# Reading a nanobody interface, one substitution at a time

The target is a polymerase beta nucleotidyltransferase domain-containing protein from Fusobacteriaceae, possibly a single domain of it: MKEIKDIILEELSEIEKEIVYIFGSYAKGEATRSSDVDIAVYSLKDYDSFDFFLKAQNISKRIKREVDLVQLKQSSTVFQKEVIENGKVIFERSAIEREKFELLVFKKYSRLNEERKKIIENYGVEL

The starting binder is a nanobody of 125 residues: QVQLQESGGGLVQAGGSLRLSCAASGHISEDALMGWFRQAPGKEREFVGAILLSEGRVSYADSVKDRFTISRDNAKNTVYLEMNNLKPEDTAVYYCAAAEQVRPYSGGMLRFAYWGQGTQVTVSS

Folding the sequences together gives this model.
Amino acid sequence: MKEIKDIILEELSEIEKEIVYIFGSYAKGEATRSSDVDIAVYSLKDYDSFDFFLKAQNISKRIKREVDLVQLKQSSTVFQKEVIENGKVIFERSAIEREKFELLVFKKYSRLNEERKKIIENYGVEL
Amino acid sequence: QVQLQESGGGLVQAGGSLRLSCAASGHISEDALMGWFRQAPGKEREFVGAILLSEGRVSYADSVKDRFTISRDNAKNTVYLEMNNLKPEDTAVYYCAAAEQVRPYSGGMLRFAYWGQGTQVTVSS
């Protein structure tokens, strides 16, 4: 983890980033030596998907594993919540700002669930 | 569903050139990412280069950057890898791959989901 973490952060040094997570099977401790490494970057800037893909390939070459690299800001609240709950933070610019971001995601997720419950309860459809 | 078919592999002398083709069939987006990978015996699969079909923008691994060229013919749904100044170290099975956007709900993440069967390139000294 530490050696892979250092490689990841070195390759992401050009990215203006607030938080970096590792998530998926690698973060859960279910990883094998050939398991993919899933990386999510929270940045206030939008980056080109091709450039992110190329960075993923550079990381992959160095750590000898398949790598996915995701722009978290552009992702859905559901996906953000899954990354936050199941991932591990390997970089944060500010712990306080990370906690604020994570709290906001959980609040948005909770609101989505309450609105979904209201729709189900109000329409109560038995199919 | 995308099917990929490589061709053009073979035996070539060091310093020579070879052109690989990858024909795509099935549903492929005009903005797809297509790539070339290679795997030598006993080694991990290695990224060679990729092309974004919509823009023609290419990128290469450092090891091949000044010797290999990737191009496209969108009318034929075909991507090419032109390999020049070949070295014995370039000996490998070369794979064509196509990416799709990964679900769930990730913004812009690309993962190669479709792979060809590979074509052997052997560079003799």

Numbering runs sequentially along each chain, with no antibody scheme. The site of interest spans a helical stretch of the target from Ser49 to Gln57, a strand from Asp68 to Gln71, and nearby residues including Asp48, Ser76 and Phe79. It offers aromatic, acidic and uncharged polar groups.

All structures and outcomes here are computational predictions, and none is measured in an assay. Each candidate is compared with the working design, the best so far. At first that is the starting nanobody, which the modelling cannot place confidently on the target.

## 1. Gly108 to His

Q: A colleague thinks that Gly108 to His, in the binder's CDR3 loop, weakens binding. Is that so?

A: No, predicted binding is comparable. Histidine adds a polar ring where there was no side chain, but neither version has a reliable pose, so there are no contacts to compare. Gly108 stays.

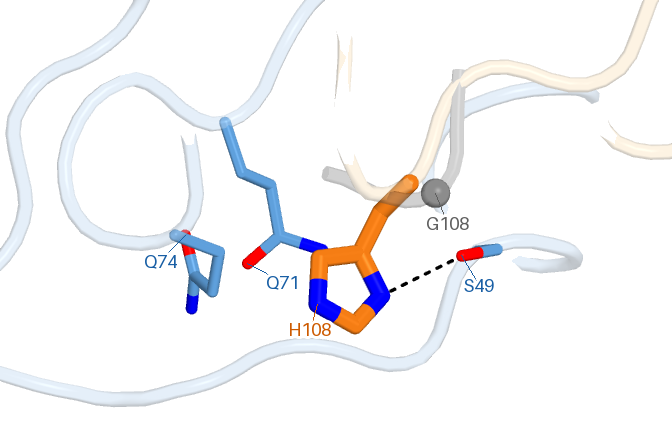
Gly108 to His near target Ser49, Gln71 and Gln74, with the old side chain gray, the new one orange and target residues blue. The close-ups each come from a single predicted structure, whose polar contacts are dashed; some don't hold up in repeat predictions, and the text doesn't count them.

## 2. Arg57 to Ser

Q: Is Arg57 to Ser, in the binder's CDR2, likely to gain or lose affinity?

A: It is predicted to lose affinity. A long, positive side chain gives way to a short, neutral one. With both poses uncertain, no particular contact explains the loss. Arg57 stays.

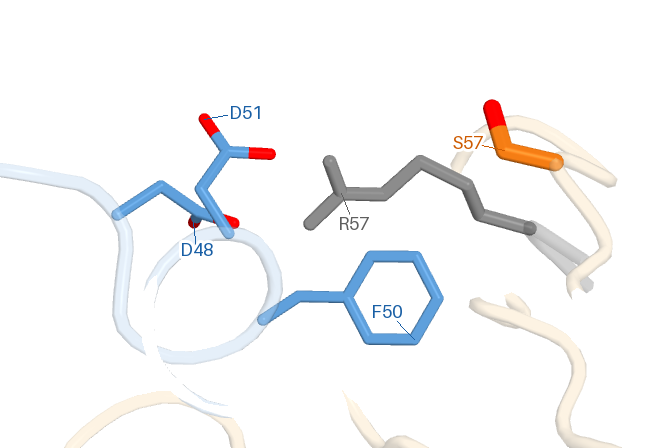
Arg57 to Ser, with target Asp48, Phe50 and Asp51.

## 3. Gly107 to Asn

Q: Does Gly107 to Asn, in CDR3, hurt binding?

A: No, modelled binding is essentially unchanged. Asparagine brings an amide capable of hydrogen bonding, yet the binder still finds no settled position. The working design keeps its glycine.

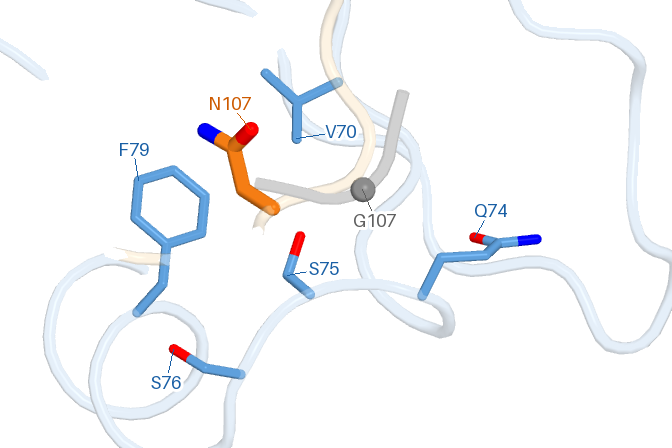
Gly107 to Asn, with target Val70, Gln74, Ser75, Ser76 and Phe79.

## 4. Arg111 to His

Q: Is the binder improved by Arg111 to His, in CDR3?

A: It appears not; predicted binding hardly moves. The arginine belongs to a design with no dependable pose, and the histidine makes no consistent contact with the target. Arg111 is retained.

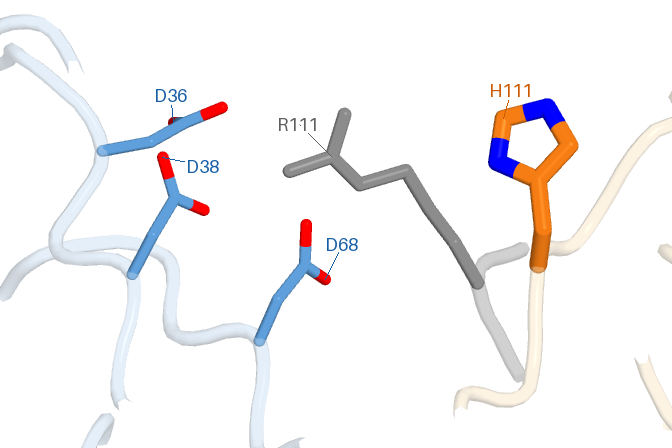
Arg111 to His, with target Asp36, Asp38 and Asp68.

## 5. Arg57 to Asn

Q: Suppose Arg57 to Asn is introduced into CDR2. What happens to binding?

A: It is expected to weaken. Again there is no trustworthy pose before or after. Two neutral polar replacements now fall short, which suggests that arginine's charge or reach matters, and the working design keeps it.

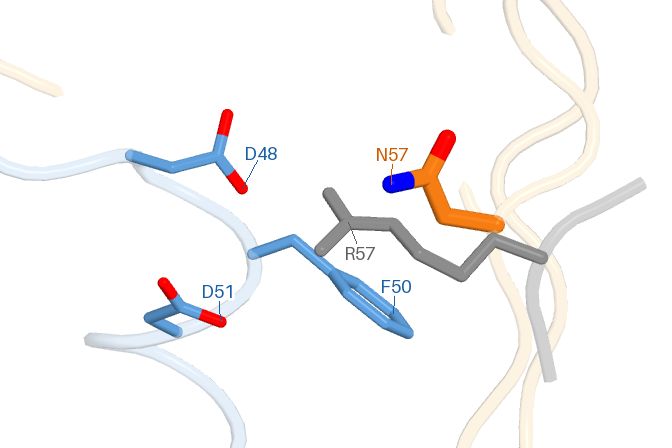
Arg57 to Asn, with target Asp48, Phe50 and Asp51.

## 6. Ser106 to Arg

Q: My colleague expects Ser106 to Arg, in CDR3, to bind more poorly than the working design. Do you agree?

A: No, it is predicted to bind more strongly, and a confident pose emerges. Arg106 forms a salt bridge with target Asp68 and lies against target Val70 and Phe79. Arginine plausibly suits this patch because its charged tip can pair with the acid while its long stem covers nonpolar surface, both beyond serine's means. This candidate becomes the working design.

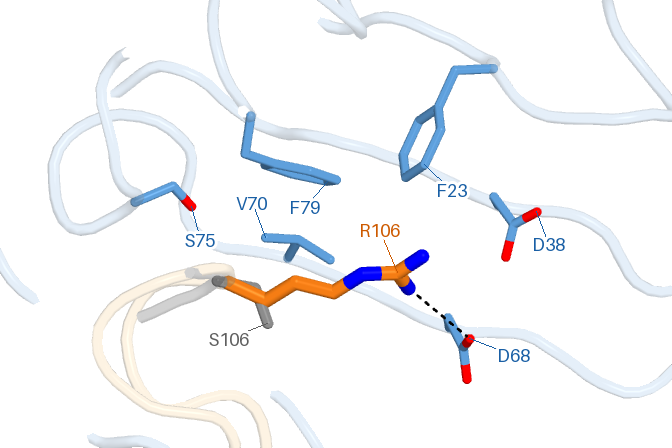
Ser106 to Arg, with target Phe23, Asp38, Asp68, Val70, Ser75 and Phe79.

## 7. Arg57 to Met

Q: Should Arg57 to Met, in CDR2, gain or lose affinity?

A: It is predicted to lose a great deal. In the working design, Arg57 makes salt bridges with target Asp48 and Asp51 and rests against target Phe50. With methionine, the pose becomes uncertain. Methionine is long and flexible but uncharged, so length alone seems insufficient. Arg57 stays.

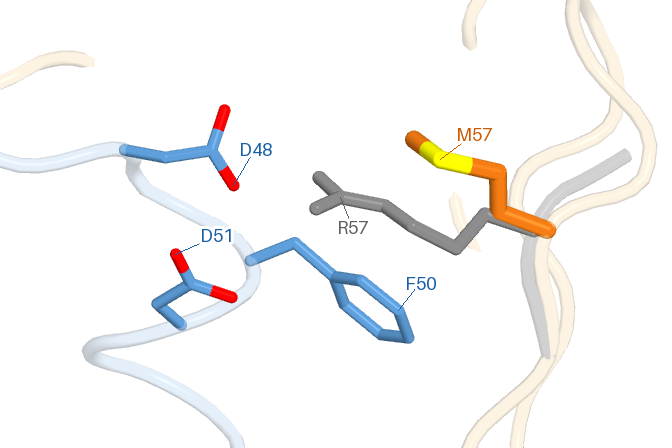
Arg57 to Met, laid onto the earlier design's pose, with target Asp48, Phe50 and Asp51.

## 8. Gly108 to Tyr

Q: Does Gly108 to Tyr, in CDR3, hurt binding?

A: Yes, in the prediction it does. The backbone of Gly108 hydrogen bonds to target Ser49, whereas the tyrosine candidate cannot be placed with confidence. A ring may be hard to accommodate where the backbone comes so close. Histidine made no difference here earlier, but that design had no settled pose to disturb. Gly108 stays.

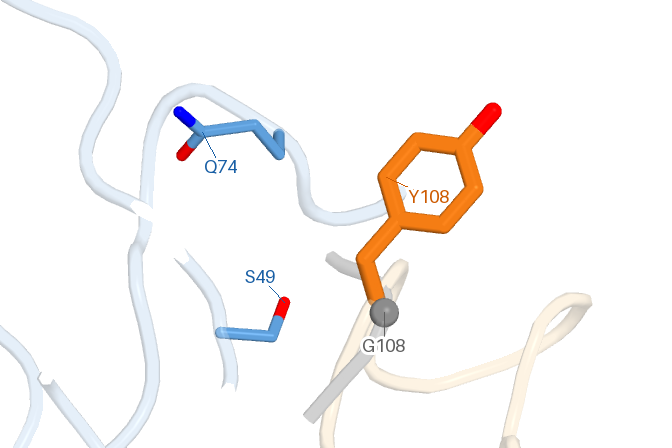
Gly108 to Tyr, with target Ser49 and Gln74.

## 9. Leu33 to Ile

Q: Is the binder improved by Leu33 to Ile, in CDR1?

A: It appears so; predicted binding strengthens. Both side chains contact target Phe50 and Phe53, and the differences lie around them. Binder Leu52 now meets Phe50, and binder Ala99 meets Phe53. Meanwhile, binder Phe47 leaves Phe53, and two hydrogen bonds disappear: binder Pro104 to target Ser76, between backbones, and binder Tyr105 to target Glu82.

Isoleucine branches closer to the backbone than leucine, which may let the binder sit more snugly around the two rings. Ile33 joins the working design.

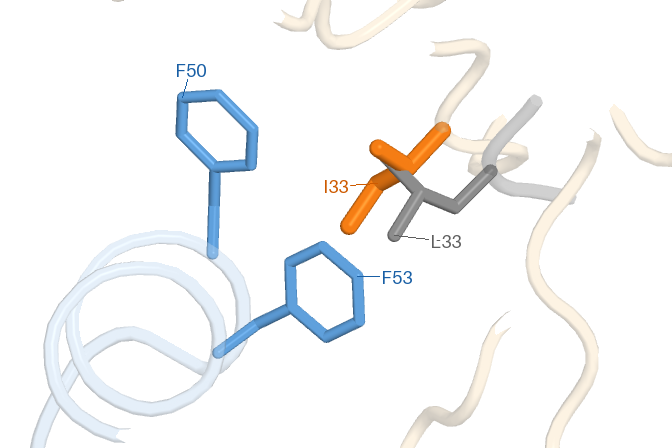
Leu33 to Ile, with target Phe50 and Phe53.

## 10. Phe112 to Tyr

Q: Suppose CDR3 receives Phe112 to Tyr. What becomes of binding?

A: The prediction shows little change. Either ring sits against target Phe53, and the added hydroxyl finds no evident partner. The working design keeps Phe112.

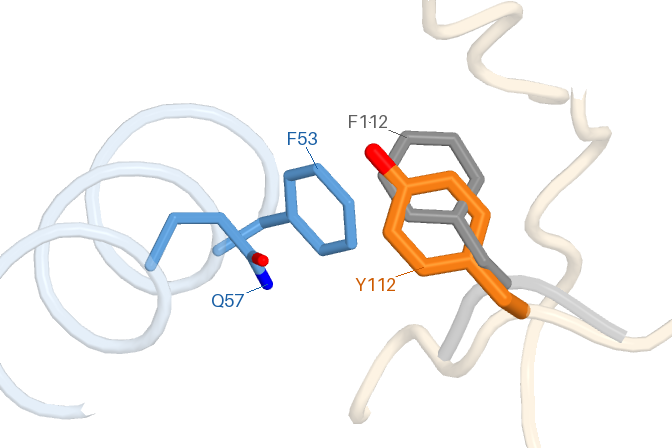
Phe112 to Tyr, with target Phe53 and Gln57.

## 11. Arg57 to His

Q: Is my colleague right that Arg57 to His, in CDR2, gives poorer binding?

A: Yes, predicted binding is far poorer. Arginine engages target Asp48, Asp51 and Phe50, while histidine leaves the binder without a reliable pose. Being shorter and mostly uncharged at neutral pH, it is probably a poor partner for two aspartates. Arg57 remains.

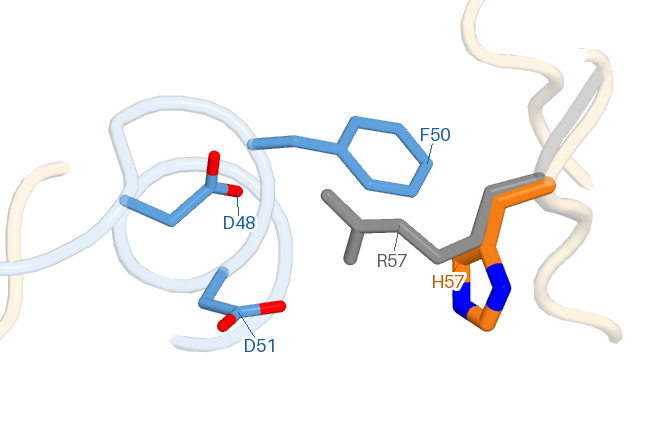
Arg57 to His, laid onto the earlier design's pose, with target Asp48, Phe50 and Asp51.

## 12. Arg57 to Leu

Q: Would you expect Arg57 to Leu, in CDR2, to gain or lose affinity?

A: The computed result is a large loss, and the pose is no longer dependable. Leucine could in principle replace arginine's contact with target Phe50, but it offers nothing to target Asp48 and Asp51. The missing salt bridges are a likely cause. Arg57 is kept.

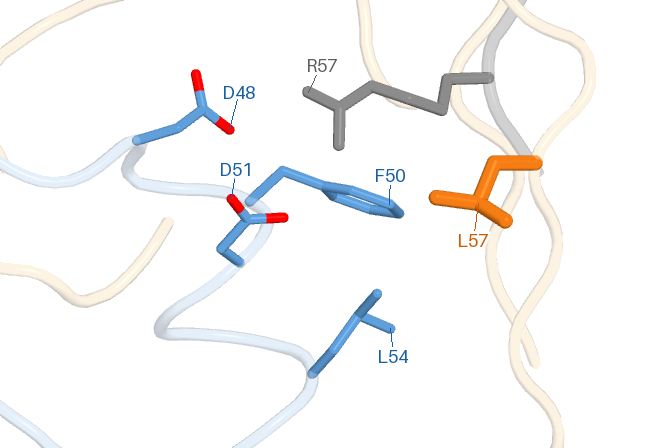
Arg57 to Leu, with target Asp48, Phe50, Asp51 and Leu54.

## 13. Phe112 to Leu

Q: Does Phe112 to Leu, in CDR3, hurt binding?

A: No, it is predicted to help greatly. Leucine touches target Phe53 just as phenylalanine does, but the interface rearranges. Binder Ser59 reaches target Phe50, and binder Gly108 gains a backbone-to-backbone hydrogen bond with target Gln71. Three contacts go: the backbone bond from binder Tyr105 to target Ser76, binder Arg106 against target Phe79, and binder Leu110 against Phe53.

Since the two aromatic residues perform alike, the inference is that a smaller nonpolar side chain lets CDR3 settle better while still covering Phe53. Leu112 is carried forward.

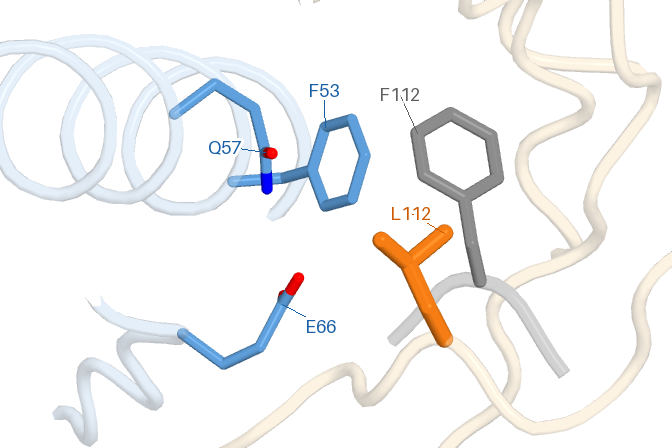
Phe112 to Leu, with target Phe53, Gln57 and Glu66.

## 14. Gly107 to Asp

Q: Is the binder improved by Gly107 to Asp, in CDR3?

A: It appears not; modelled binding stays level. Glycine only grazes target Ser49 and Gln74, and aspartate only brushes Gln74. Together with the asparagine result, this suggests a peripheral position that tolerates small polar side chains. Gly107 stays.

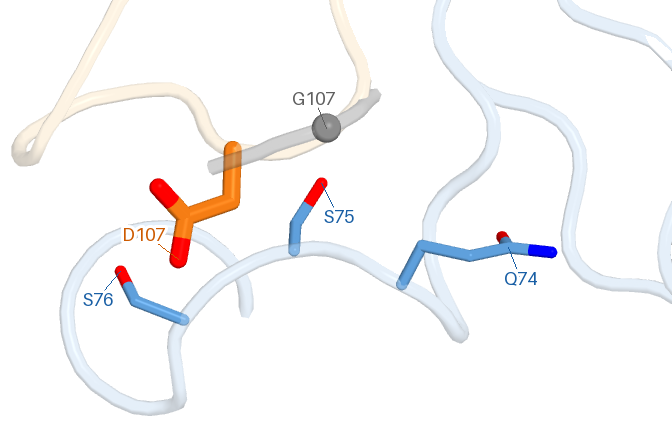
Gly107 to Asp, with target Gln74, Ser75 and Ser76.

## 15. Arg57 to Val

Q: Suppose we introduce Arg57 to Val in CDR2. How does binding respond?

A: It is predicted to weaken, although the binder keeps a pose. Valine preserves the contact with target Phe50 but gives up the salt bridges to target Asp48 and Asp51. In CDR3, Arg106 regains target Phe79, and Gly108 trades its hydrogen bond with target Gln71 for one with Ser49.

The drop is milder than with leucine, but the working design has changed in between, so valine need not be the better substitute. Every replacement tried here removes a full positive charge and fares worse. Arg57 stays.

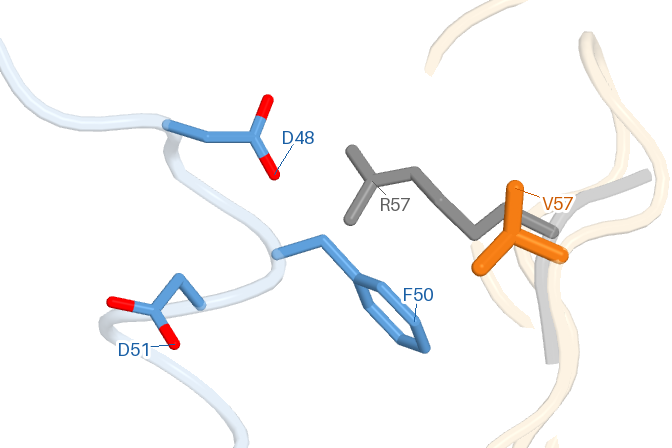
Arg57 to Val, with target Asp48, Phe50 and Asp51.

## 16. Met109 to Gly

Q: A colleague believes that Met109 to Gly, in CDR3, weakens binding. What is your opinion?

A: The prediction says otherwise: binding strengthens. Methionine lies against target Asp68 and Val70, whereas glycine makes only glancing contact with target Leu69 and Val70. Its neighbours gain, however. Binder Tyr105 hydrogen bonds to Asp68, and binder Pro104 both contacts target Phe79 and recovers its backbone bond with target Ser76.

Removing the side chain may free space or loosen the loop, giving Asp68 a polar partner in place of a nonpolar one. Gly109 enters the working design.

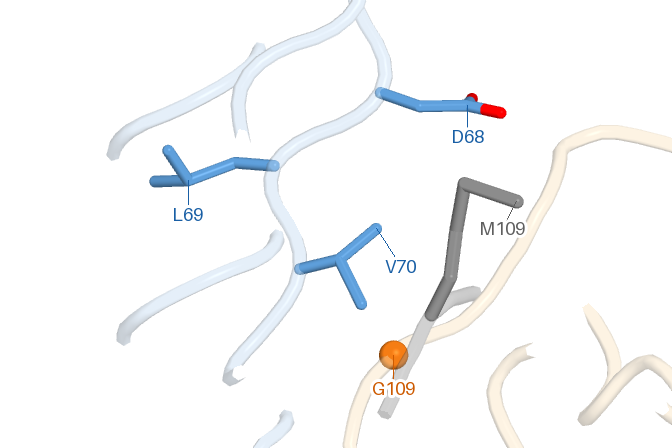
Met109 to Gly, with target Asp68, Leu69 and Val70.

## 17. Pro104 to Arg

Q: Is Pro104 to Arg, in CDR3, likely to gain or lose affinity?

A: Probably neither; predicted affinity holds. Both residues lie against target Phe79 and bond backbone to backbone with target Ser76. Arginine adds another hydrogen bond to Ser76, also involving backbone, but no salt bridge. These contacts seem to depend little on the side chain. Pro104 stays.

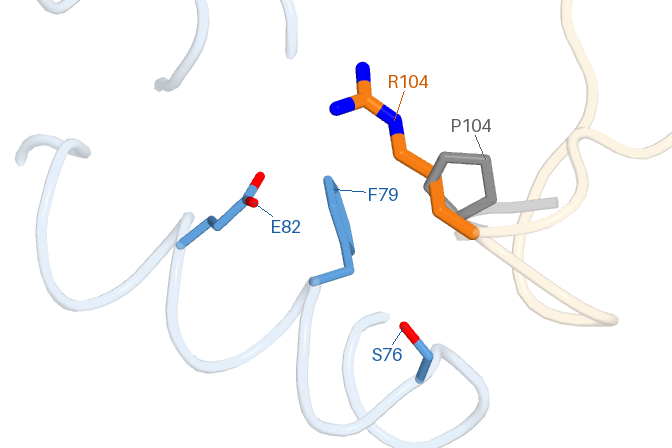
Pro104 to Arg, with target Ser76, Phe79 and Glu82.

## What this target wants

The best design carries Leu33 to Ile, Ser106 to Arg, Met109 to Gly and Phe112 to Leu. It has a confidently modelled interface and is predicted to bind far better than the start.

Its sequence is: QVQLQESGGGLVQAGGSLRLSCAASGHISEDAIMGWFRQAPGKEREFVGAILLSEGRVSYADSVKDRFTISRDNAKNTVYLEMNNLKPEDTAVYYCAAAEQVRPYRGGGLRLAYWGQGTQVTVSS

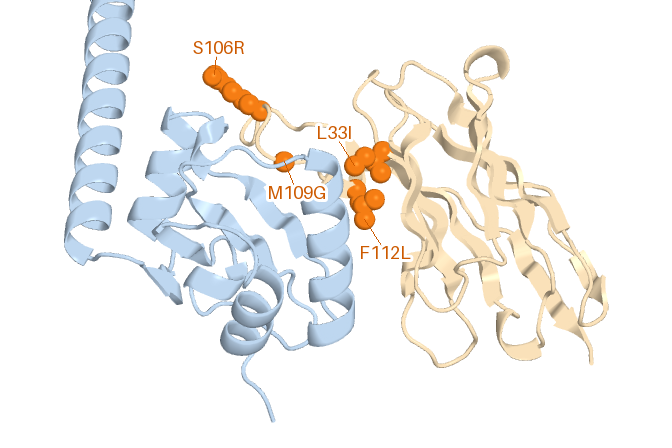
The whole final complex, with the target pale blue, the binder pale orange and the side chains that differ from the start as orange spheres.

The predictions favor compact nonpolar side chains around the target's Phe50 and Phe53. Binder Ile33 touches both rings, Ala50, Leu52 and Ser59 meet Phe50, and Ala99 and Leu112 meet Phe53. Alongside, the binder's framework Phe47 covers target Leu54 and Gln57.

They also favor positive charge opposite the target's acids, most clearly binder Arg57 against Asp48 and Asp51. Binder Arg45 pairs with target Glu66, and binder Arg111 with target Asp68, though the candidates do not test either pairing in the settled interface. Binder Arg106, which first brings a confident pose by bridging to Asp68, ends up against target Ser75 and Ser76, so a useful residue can change roles as its surroundings change.

In CDR3, the models favor room for close approach. Gly108 and Pro104 bond through their backbones to target Gln71 and Ser76, and glycine at 109 accompanies Tyr105 reaching target Asp68, Val70 and Phe79. The substitutions tried at binder positions 104 and 107 make little difference. What the predictions advise against is giving up Arg57, placing a bulky ring at 108 in the docked loop, or returning to methionine at 109 or an aromatic residue at 112.